Minibinder design against a bacterial BP74 N-terminal domain-containing protein

The binder covers a surface of the BP74 N-terminal domain-containing protein that is made mostly of loops. It takes in both ends of the target chain shown, two strand residues and a central stretch where prolines and aromatic rings lie among charged side chains.

Target sequence: MHRPNAPAFFAMTDTDGQPRFIIRIDRVETIEHARNILAGTEKQRIHVRGTIVKRPADYNPGWRYHLHPDSIEFFELSMEVCDAAIQYVEDHLEEVGGSTLPGCYWCPWSSRLVAEVTDEIET

Starting binder, 85 residues: MDKELKEELEFLKKEGAKILKVQRFKNVALITFEHEGKYYVERLVVENYDGKLDVFIYQKEFDSKEKAEKKAKKLAKRLEEYAKR

Folding the sequences together gives this model.
Amino acid sequence: MHRPNAPAFFAMTDTDGQPRFIIRIDRVETIEHARNILAGTEKQRIHVRGTIVKRPADYNPGWRYHLHPDSIEFFELSMEVCDAAIQYVEDHLEEVGGSTLPGCYWCPWSSRLVAEVTDEIET
Amino acid sequence: MDKELKEELEFLKKEGAKILKVQRFKNVALITFEHEGKYYVERLVVENYDGKLDVFIYQKEFDSKEKAEKKAKKLAKRLEEYAKR
């Protein structure tokens, strides 16, 4: 039985190719944008931003947090106070939304989208 | 998630699916079913974001019951670990 409303999943990593952090994207336009980033046809708005949810998600193993799927957007490189490494967020999660990443807003421009992993999430 | 799971099971039954197994792991339900000679492993995931429910469904199709059950067993082990965190 096919259900047409399936999300897509993407991996992002820091510059050294580790660690691996999985995001879920539901909106067709945003999924297409992510695929264009991976294909190399989108070269400007390539950085992920969104709101941190301070609990694990089943599709993002190994992390105590995930990105709110509806909050995910892509942006150009800019200097913002919302950049932090994936592991740094994990290590300071209790401080996120206070002195660290106010509003739980996260724009890890030093990270990169590297693969679509929808099949790897084993749906 | 009790309401969302009940609604999904009723939908599947209405579409003619035979429910083979249902397992629950926090906000994730793992449903194995047969429909029109194919076998499916489905995850129903319900998130609550500031009072707004976000419901999404994965399913994967298999040609045999054995393949579907093997996949469901593997997913159940991973979901058990997820549910402990």

All structures and binding outcomes here are computed, not measured. Each variant is made from the template, meaning the best design so far, and is compared with it. Mutations are always in the binder.

Variant 1. With Y49E, computed binding goes down sharply. In the template, Y49 on strand 3 lies against target V53, H68 and P69 and hydrogen bonds to H66. The variant cannot be placed on the target with confidence. Glutamate probably makes a poor substitute because it brings a charge where a broad ring covers partly nonpolar surface.

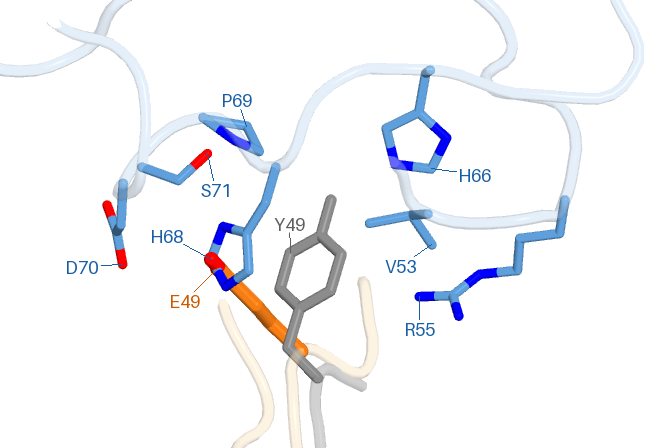
Y49E laid onto the template's pose, with the old side chain gray, the new one orange and target residues including V53, H66, H68 and P69 blue. Here and below, any dashes link polar atoms that lie close in one sampled model; the description keeps to bonds found in a majority of the models.

Variant 2. Q59E and Y82W together are predicted to bind worse. Binder Q59, on strand 4, only grazes target M1 and R3, while Y82 on helix 2 rests on target P56, A57 and D58. No reliable pose emerges for the variant, and the effects of the added charge and the larger ring cannot be separated.

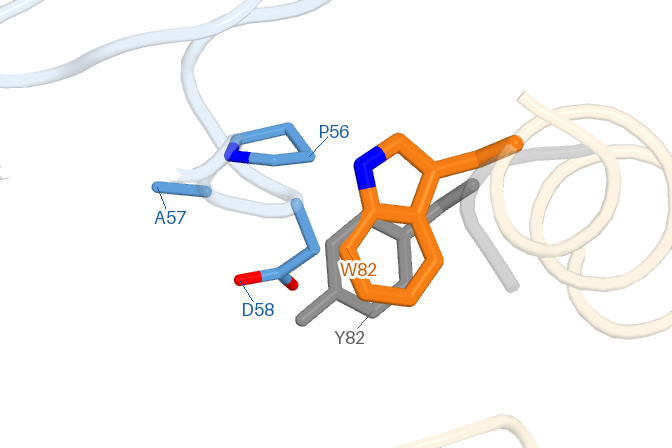
Y82W beside target P56, A57 and D58.

Variant 3. F11L with Y58S leaves computed binding about the same. On helix 1, leucine keeps little of the phenylalanine's contact with target R3. On strand 4, serine gives up the tyrosine's packing against target P7, F9 and I121 and meets E122 instead. New contacts, from binder F56 to target F9 and binder L79 to target D58, may compensate. Neither mutation is kept.

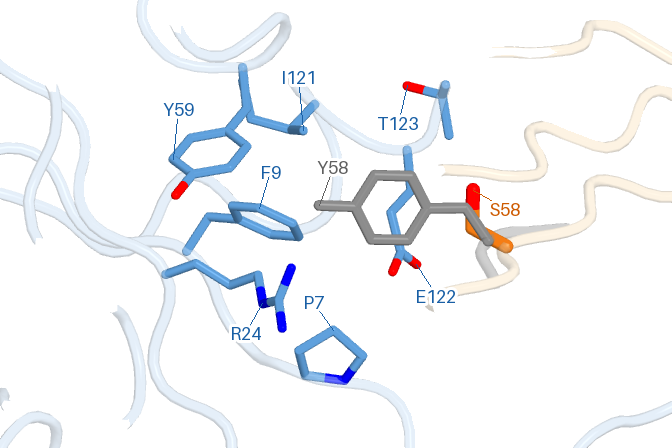
Y58S among target P7, F9, I121 and E122.

Variant 4. D54L lowers computed binding. The strand 4 aspartate forms a salt bridge with target R24, although it also sits near the like charge of target D26. Leucine removes the attraction and the repulsion together, and the variant has no dependable pose. The salt bridge seems to be worth more than the repulsion costs.

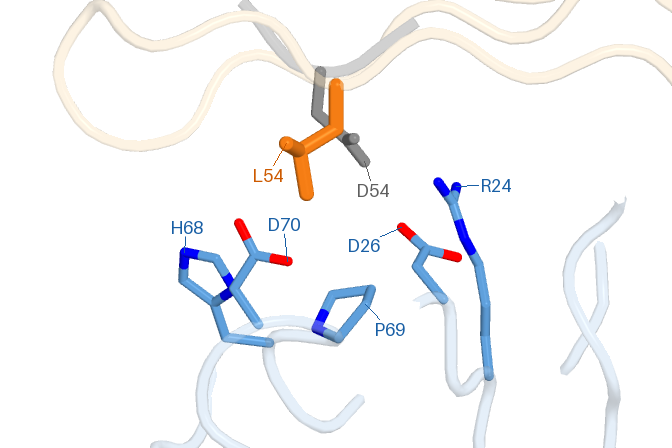
D54L near target R24, D26 and D70.

Variant 5. D54M is also predicted to bind worse, and its placement is uncertain. Methionine is more flexible than leucine but equally unable to pair with target R24, which suggests that the missing charge matters more than the shape of the replacement.

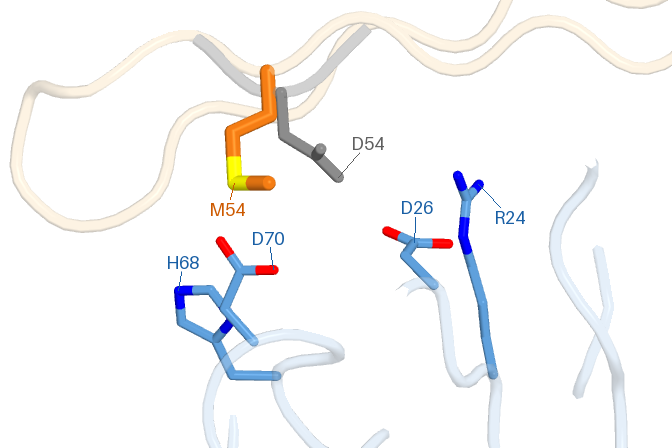
D54M with target R24, D26, H68 and D70.

Variant 6. Y40F makes little difference to computed binding. The strand 3 tyrosine packs against target M1 and hydrogen bonds to its backbone. Phenylalanine preserves the packing without the hydroxyl, so that hydrogen bond appears dispensable. The template retains tyrosine.

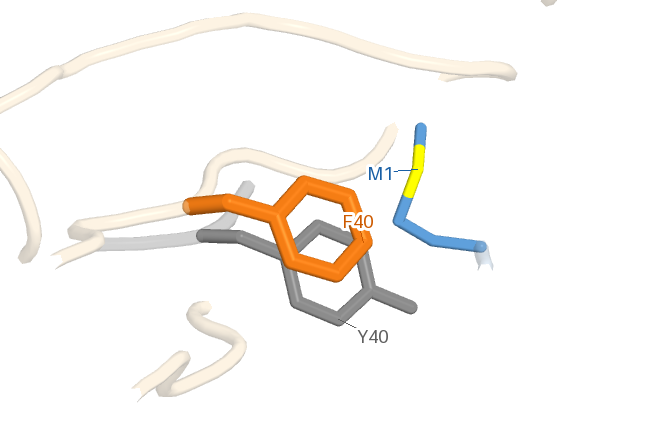
Y40F next to target M1.

Variant 7. After K60F, computed binding stays level. This strand 4 position trades a contact with target T123 for one with E122. An aromatic ring presumably has little to gain at this polar end of the target chain, and the mutation is not carried forward.

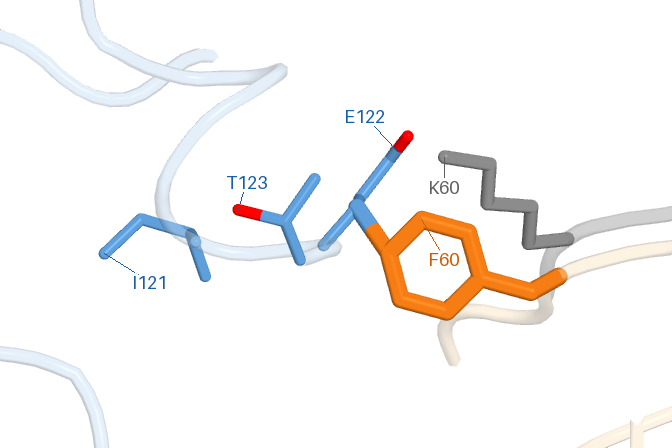
K60F alongside target I121, E122 and T123.

Variant 8. The pair F33K and Q59M is predicted to bind about as well as the template. Binder F33, on strand 2, touches target M1, and Q59 skims target M1 and R3, but neither replacement holds a steady contact. Binder L12 and E15 also lose M1, and binder Y40 loses its hydrogen bond. The grip on the target's first residue therefore seems to contribute little. The template is unchanged.

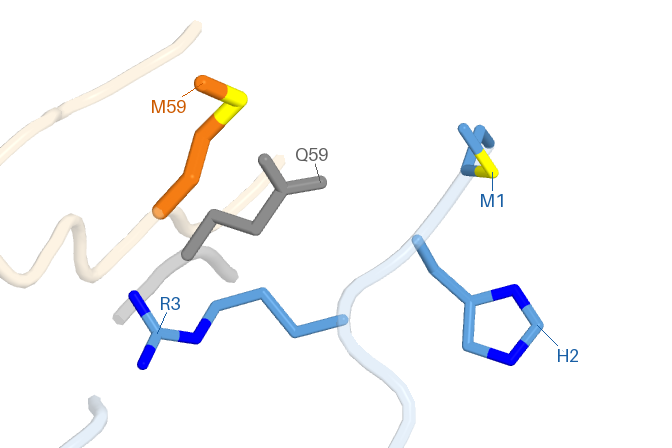
Q59M near target M1, H2 and R3.

Variant 9. Computed binding holds steady with L12Q. The helix 1 leucine lies against target M1, whereas glutamine finds no lasting partner, and binder Y40 loses both its packing and its hydrogen bond to M1. Contacts with this methionine again look expendable. The starting design remains the template.

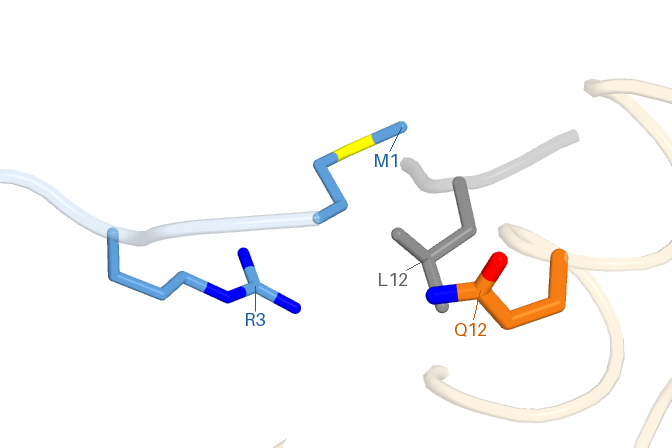
L12Q with target M1 and R3.

Variant 10. With H35Y and F56V, computed binding goes up. Position 35, on strand 2, touches target M1 before and after. On strand 4, F56 spans target P7, R24 and Y59, while the smaller valine reaches only P7, and binder V45 gains a contact with target D58. Valine suits a strand and may let the sheet settle differently, but neither mutation is tested alone. Both enter the template.

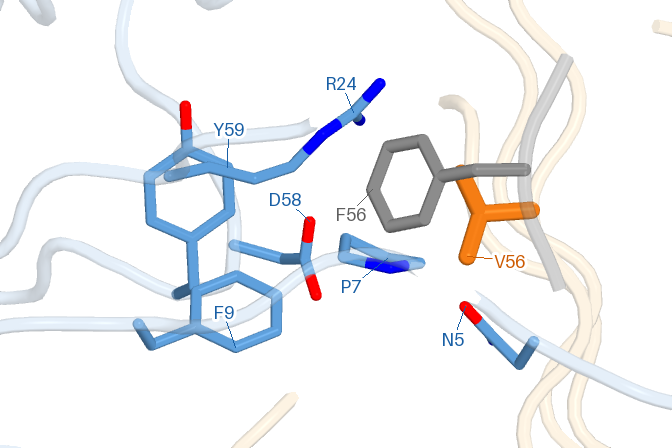
F56V among target P7, R24, D58 and Y59.

Variant 11. Y35N has no clear effect on computed binding, although asparagine loses the tyrosine's contact with target M1. The ring at position 35 is apparently unnecessary, which points indirectly to F56V as the more useful half of the previous pair. The template keeps Y35.

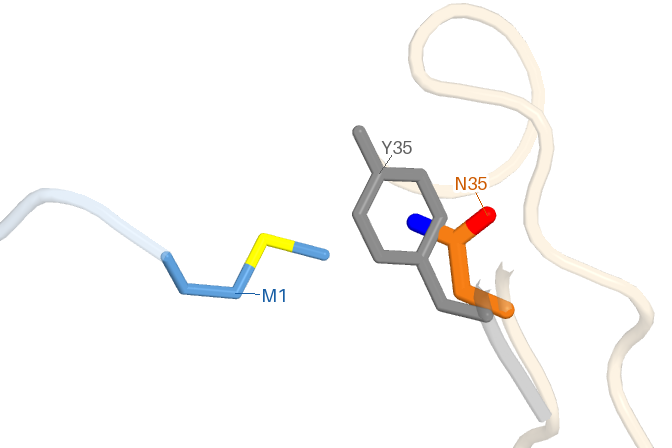
Y35N beside target M1.

Variant 12. R43T is predicted to bind worse. From strand 3, arginine reaches the backbone of target I121 and E122 and hydrogen bonds to both. Threonine makes no stable contact, probably because it is too short. Binder V45 also leaves target D58, and binder D54 comes near the like charge of target D70. New packing against target M1 and R24 does not appear to make up the loss.

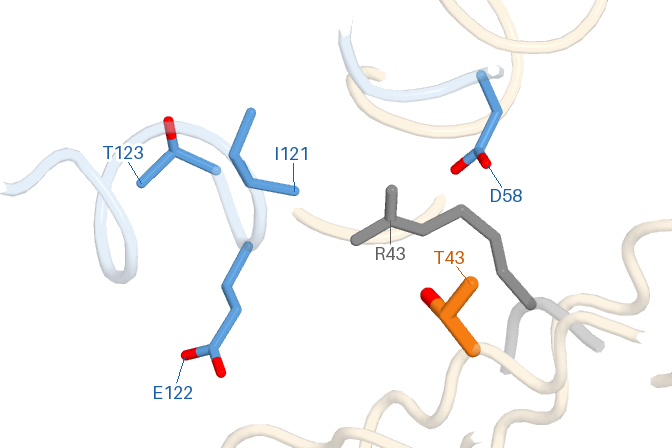
R43T with target D58, I121, E122 and T123.

Variant 13. D54Y sends computed binding steeply down, leaving no trustworthy pose. Like leucine and methionine, tyrosine cannot form the salt bridge with target R24. Its bulk may add to the penalty, though the template has also changed since those variants.

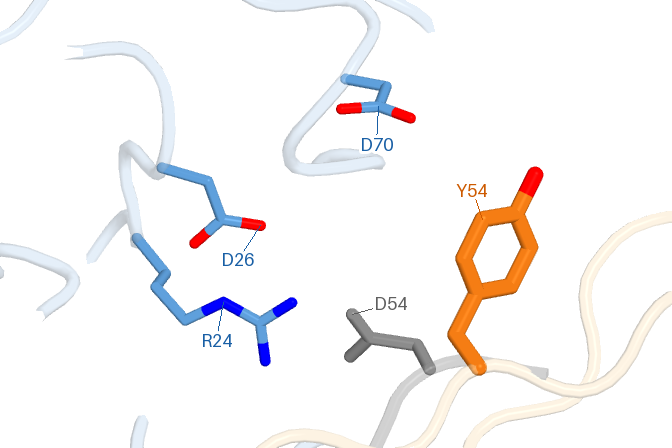
D54Y near target R24, D26 and D70.

Variant 14. R78H is predicted to bind better. The helix 2 arginine only brushes target E120 and I121, whereas histidine hydrogen bonds to the backbone of target D58 and packs against P61 and T123. Among other shifts, binder R43 gains a salt bridge with target D58 and loses its hydrogen bond to E122. The compact ring seems to fit this loop more closely than the long arginine. R78H joins the template.

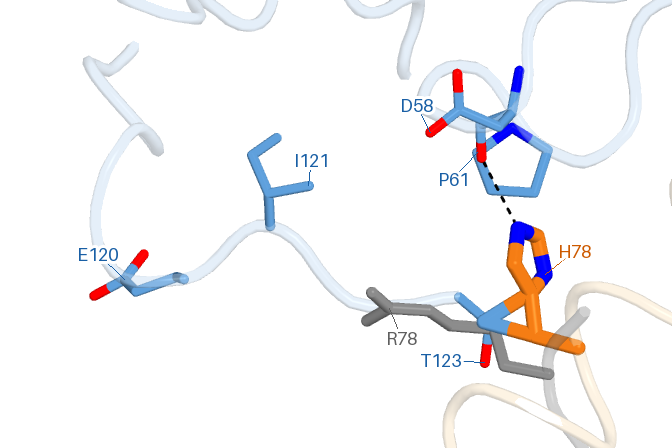
R78H among target D58, P61, E120, I121 and T123.

Variant 15. Combining F11E and K71Y brings a large drop in computed binding. Binder F11 covers target M1 and R3, but glutamate hardly reaches R3. On helix 2, tyrosine replaces the lysine's salt bridge to target E122 with packing and a backbone hydrogen bond at T123. The salt bridges from binder E42 to target R3 and binder R43 to target D58 also disappear. Lost charge pairing is a plausible cause, but it cannot be assigned to either mutation.

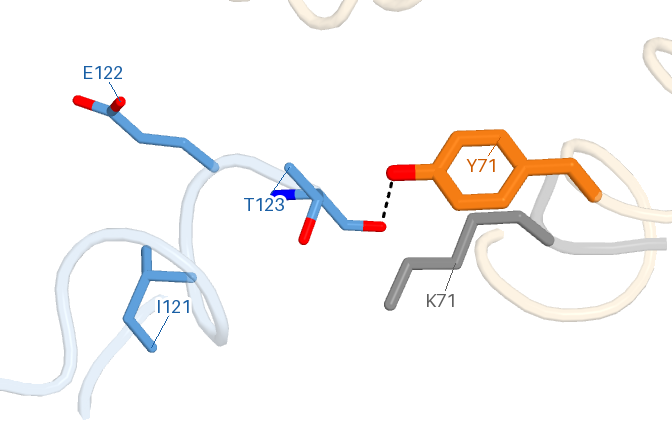
K71Y alongside target I121, E122 and T123.

Variant 16. Computed binding rises with I57Q. Both isoleucine and glutamine at this strand 4 position pack against target R3, so the contacts do not explain the gain. A polar amide may simply be a better neighbor for a charged arginine. The mutation is carried forward.

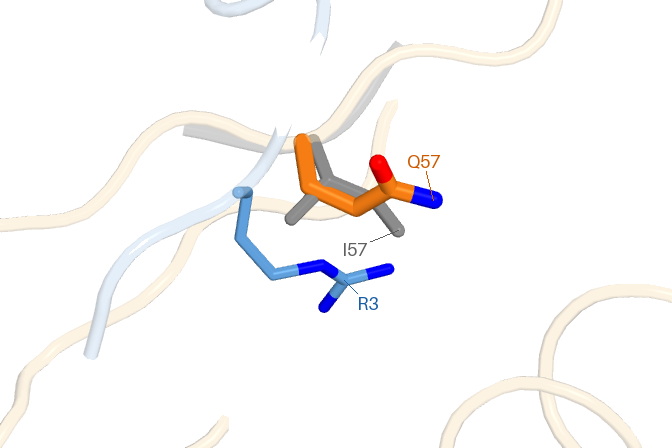
I57Q next to target R3.

Variant 17. The variant carrying D54Y and Y82W is predicted to bind far worse. Y54 lies against target H68 and D70 instead of pairing with R24, and binder E47 switches its salt bridge from target R55 to R24. W82 keeps target A57 and D58 but loses P56, while binder R43 and Y58 lose their polar links to target D58. D54Y alone is very costly on an earlier template, so it could account for much of this drop.

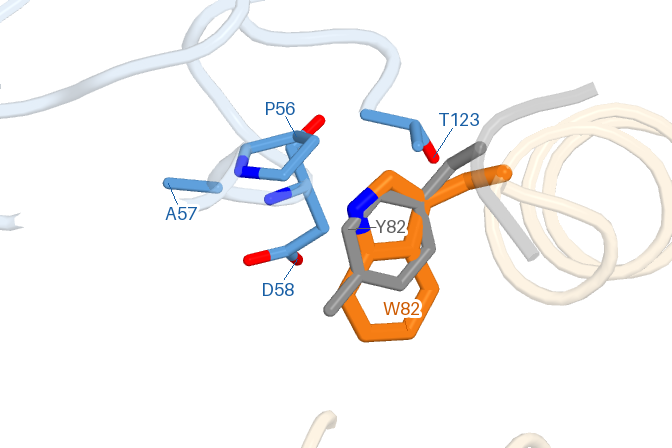
Y82W with target P56, A57, D58 and T123.

Variant 18. E8M takes computed binding far down. The helix 1 glutamate forms a salt bridge with target R3, while methionine has no consistent contact. Binder F11 and E42 also lose their hold on R3, and binder R43 loses its salt bridge with target D58. Some new packing appears elsewhere, but E8 seems to anchor a group of interactions that this packing cannot replace.

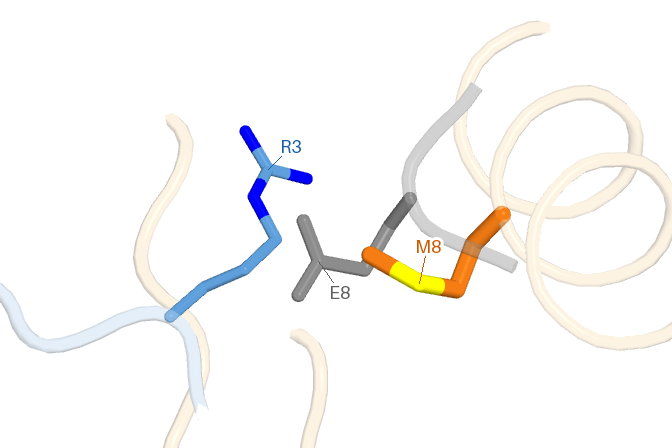
E8M beside target R3.

The best design is variant 16, which carries H35Y, F56V, I57Q and R78H. It is predicted to bind far better than the starting design, and its interface is modelled with confidence.

Final binder: MDKELKEELEFLKKEGAKILKVQRFKNVALITFEYEGKYYVERLVVENYDGKLDVVQYQKEFDSKEKAEKKAKKLAKHLEEYAKR

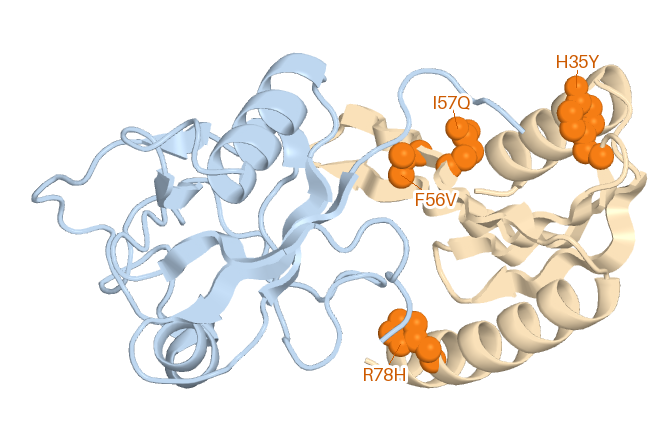
The final complex, with the target pale blue, the binder pale orange and the side chains changed by H35Y, F56V, I57Q and R78H as orange spheres.

The predictions favor a binder that pairs with this target's charges. They call for acidic side chains at binder positions 8 and 54, facing target R3 and R24, and a long basic one at 43, reaching target D58 and the backbone of I121. Lysine at 71, opposite target E122, and tyrosine at 82, over target P56 to D58, may also matter, though each is changed only alongside another mutation.

Around these charges, the predictions favor tyrosine at binder position 49 against target V53, H68 and P69, a compact hydrogen-bonding histidine at 78 against target D58 and P61, and polar glutamine at 57 beside target R3. A small valine at 56, over target P7, probably helps too. Contacts with target M1 can be shed at little predicted cost, and an aromatic ring at binder position 60 adds nothing evident. The changes to avoid are hydrophobic or aromatic replacements for binder E8 and D54, a short side chain at 43, and an acid in place of the ring at 49.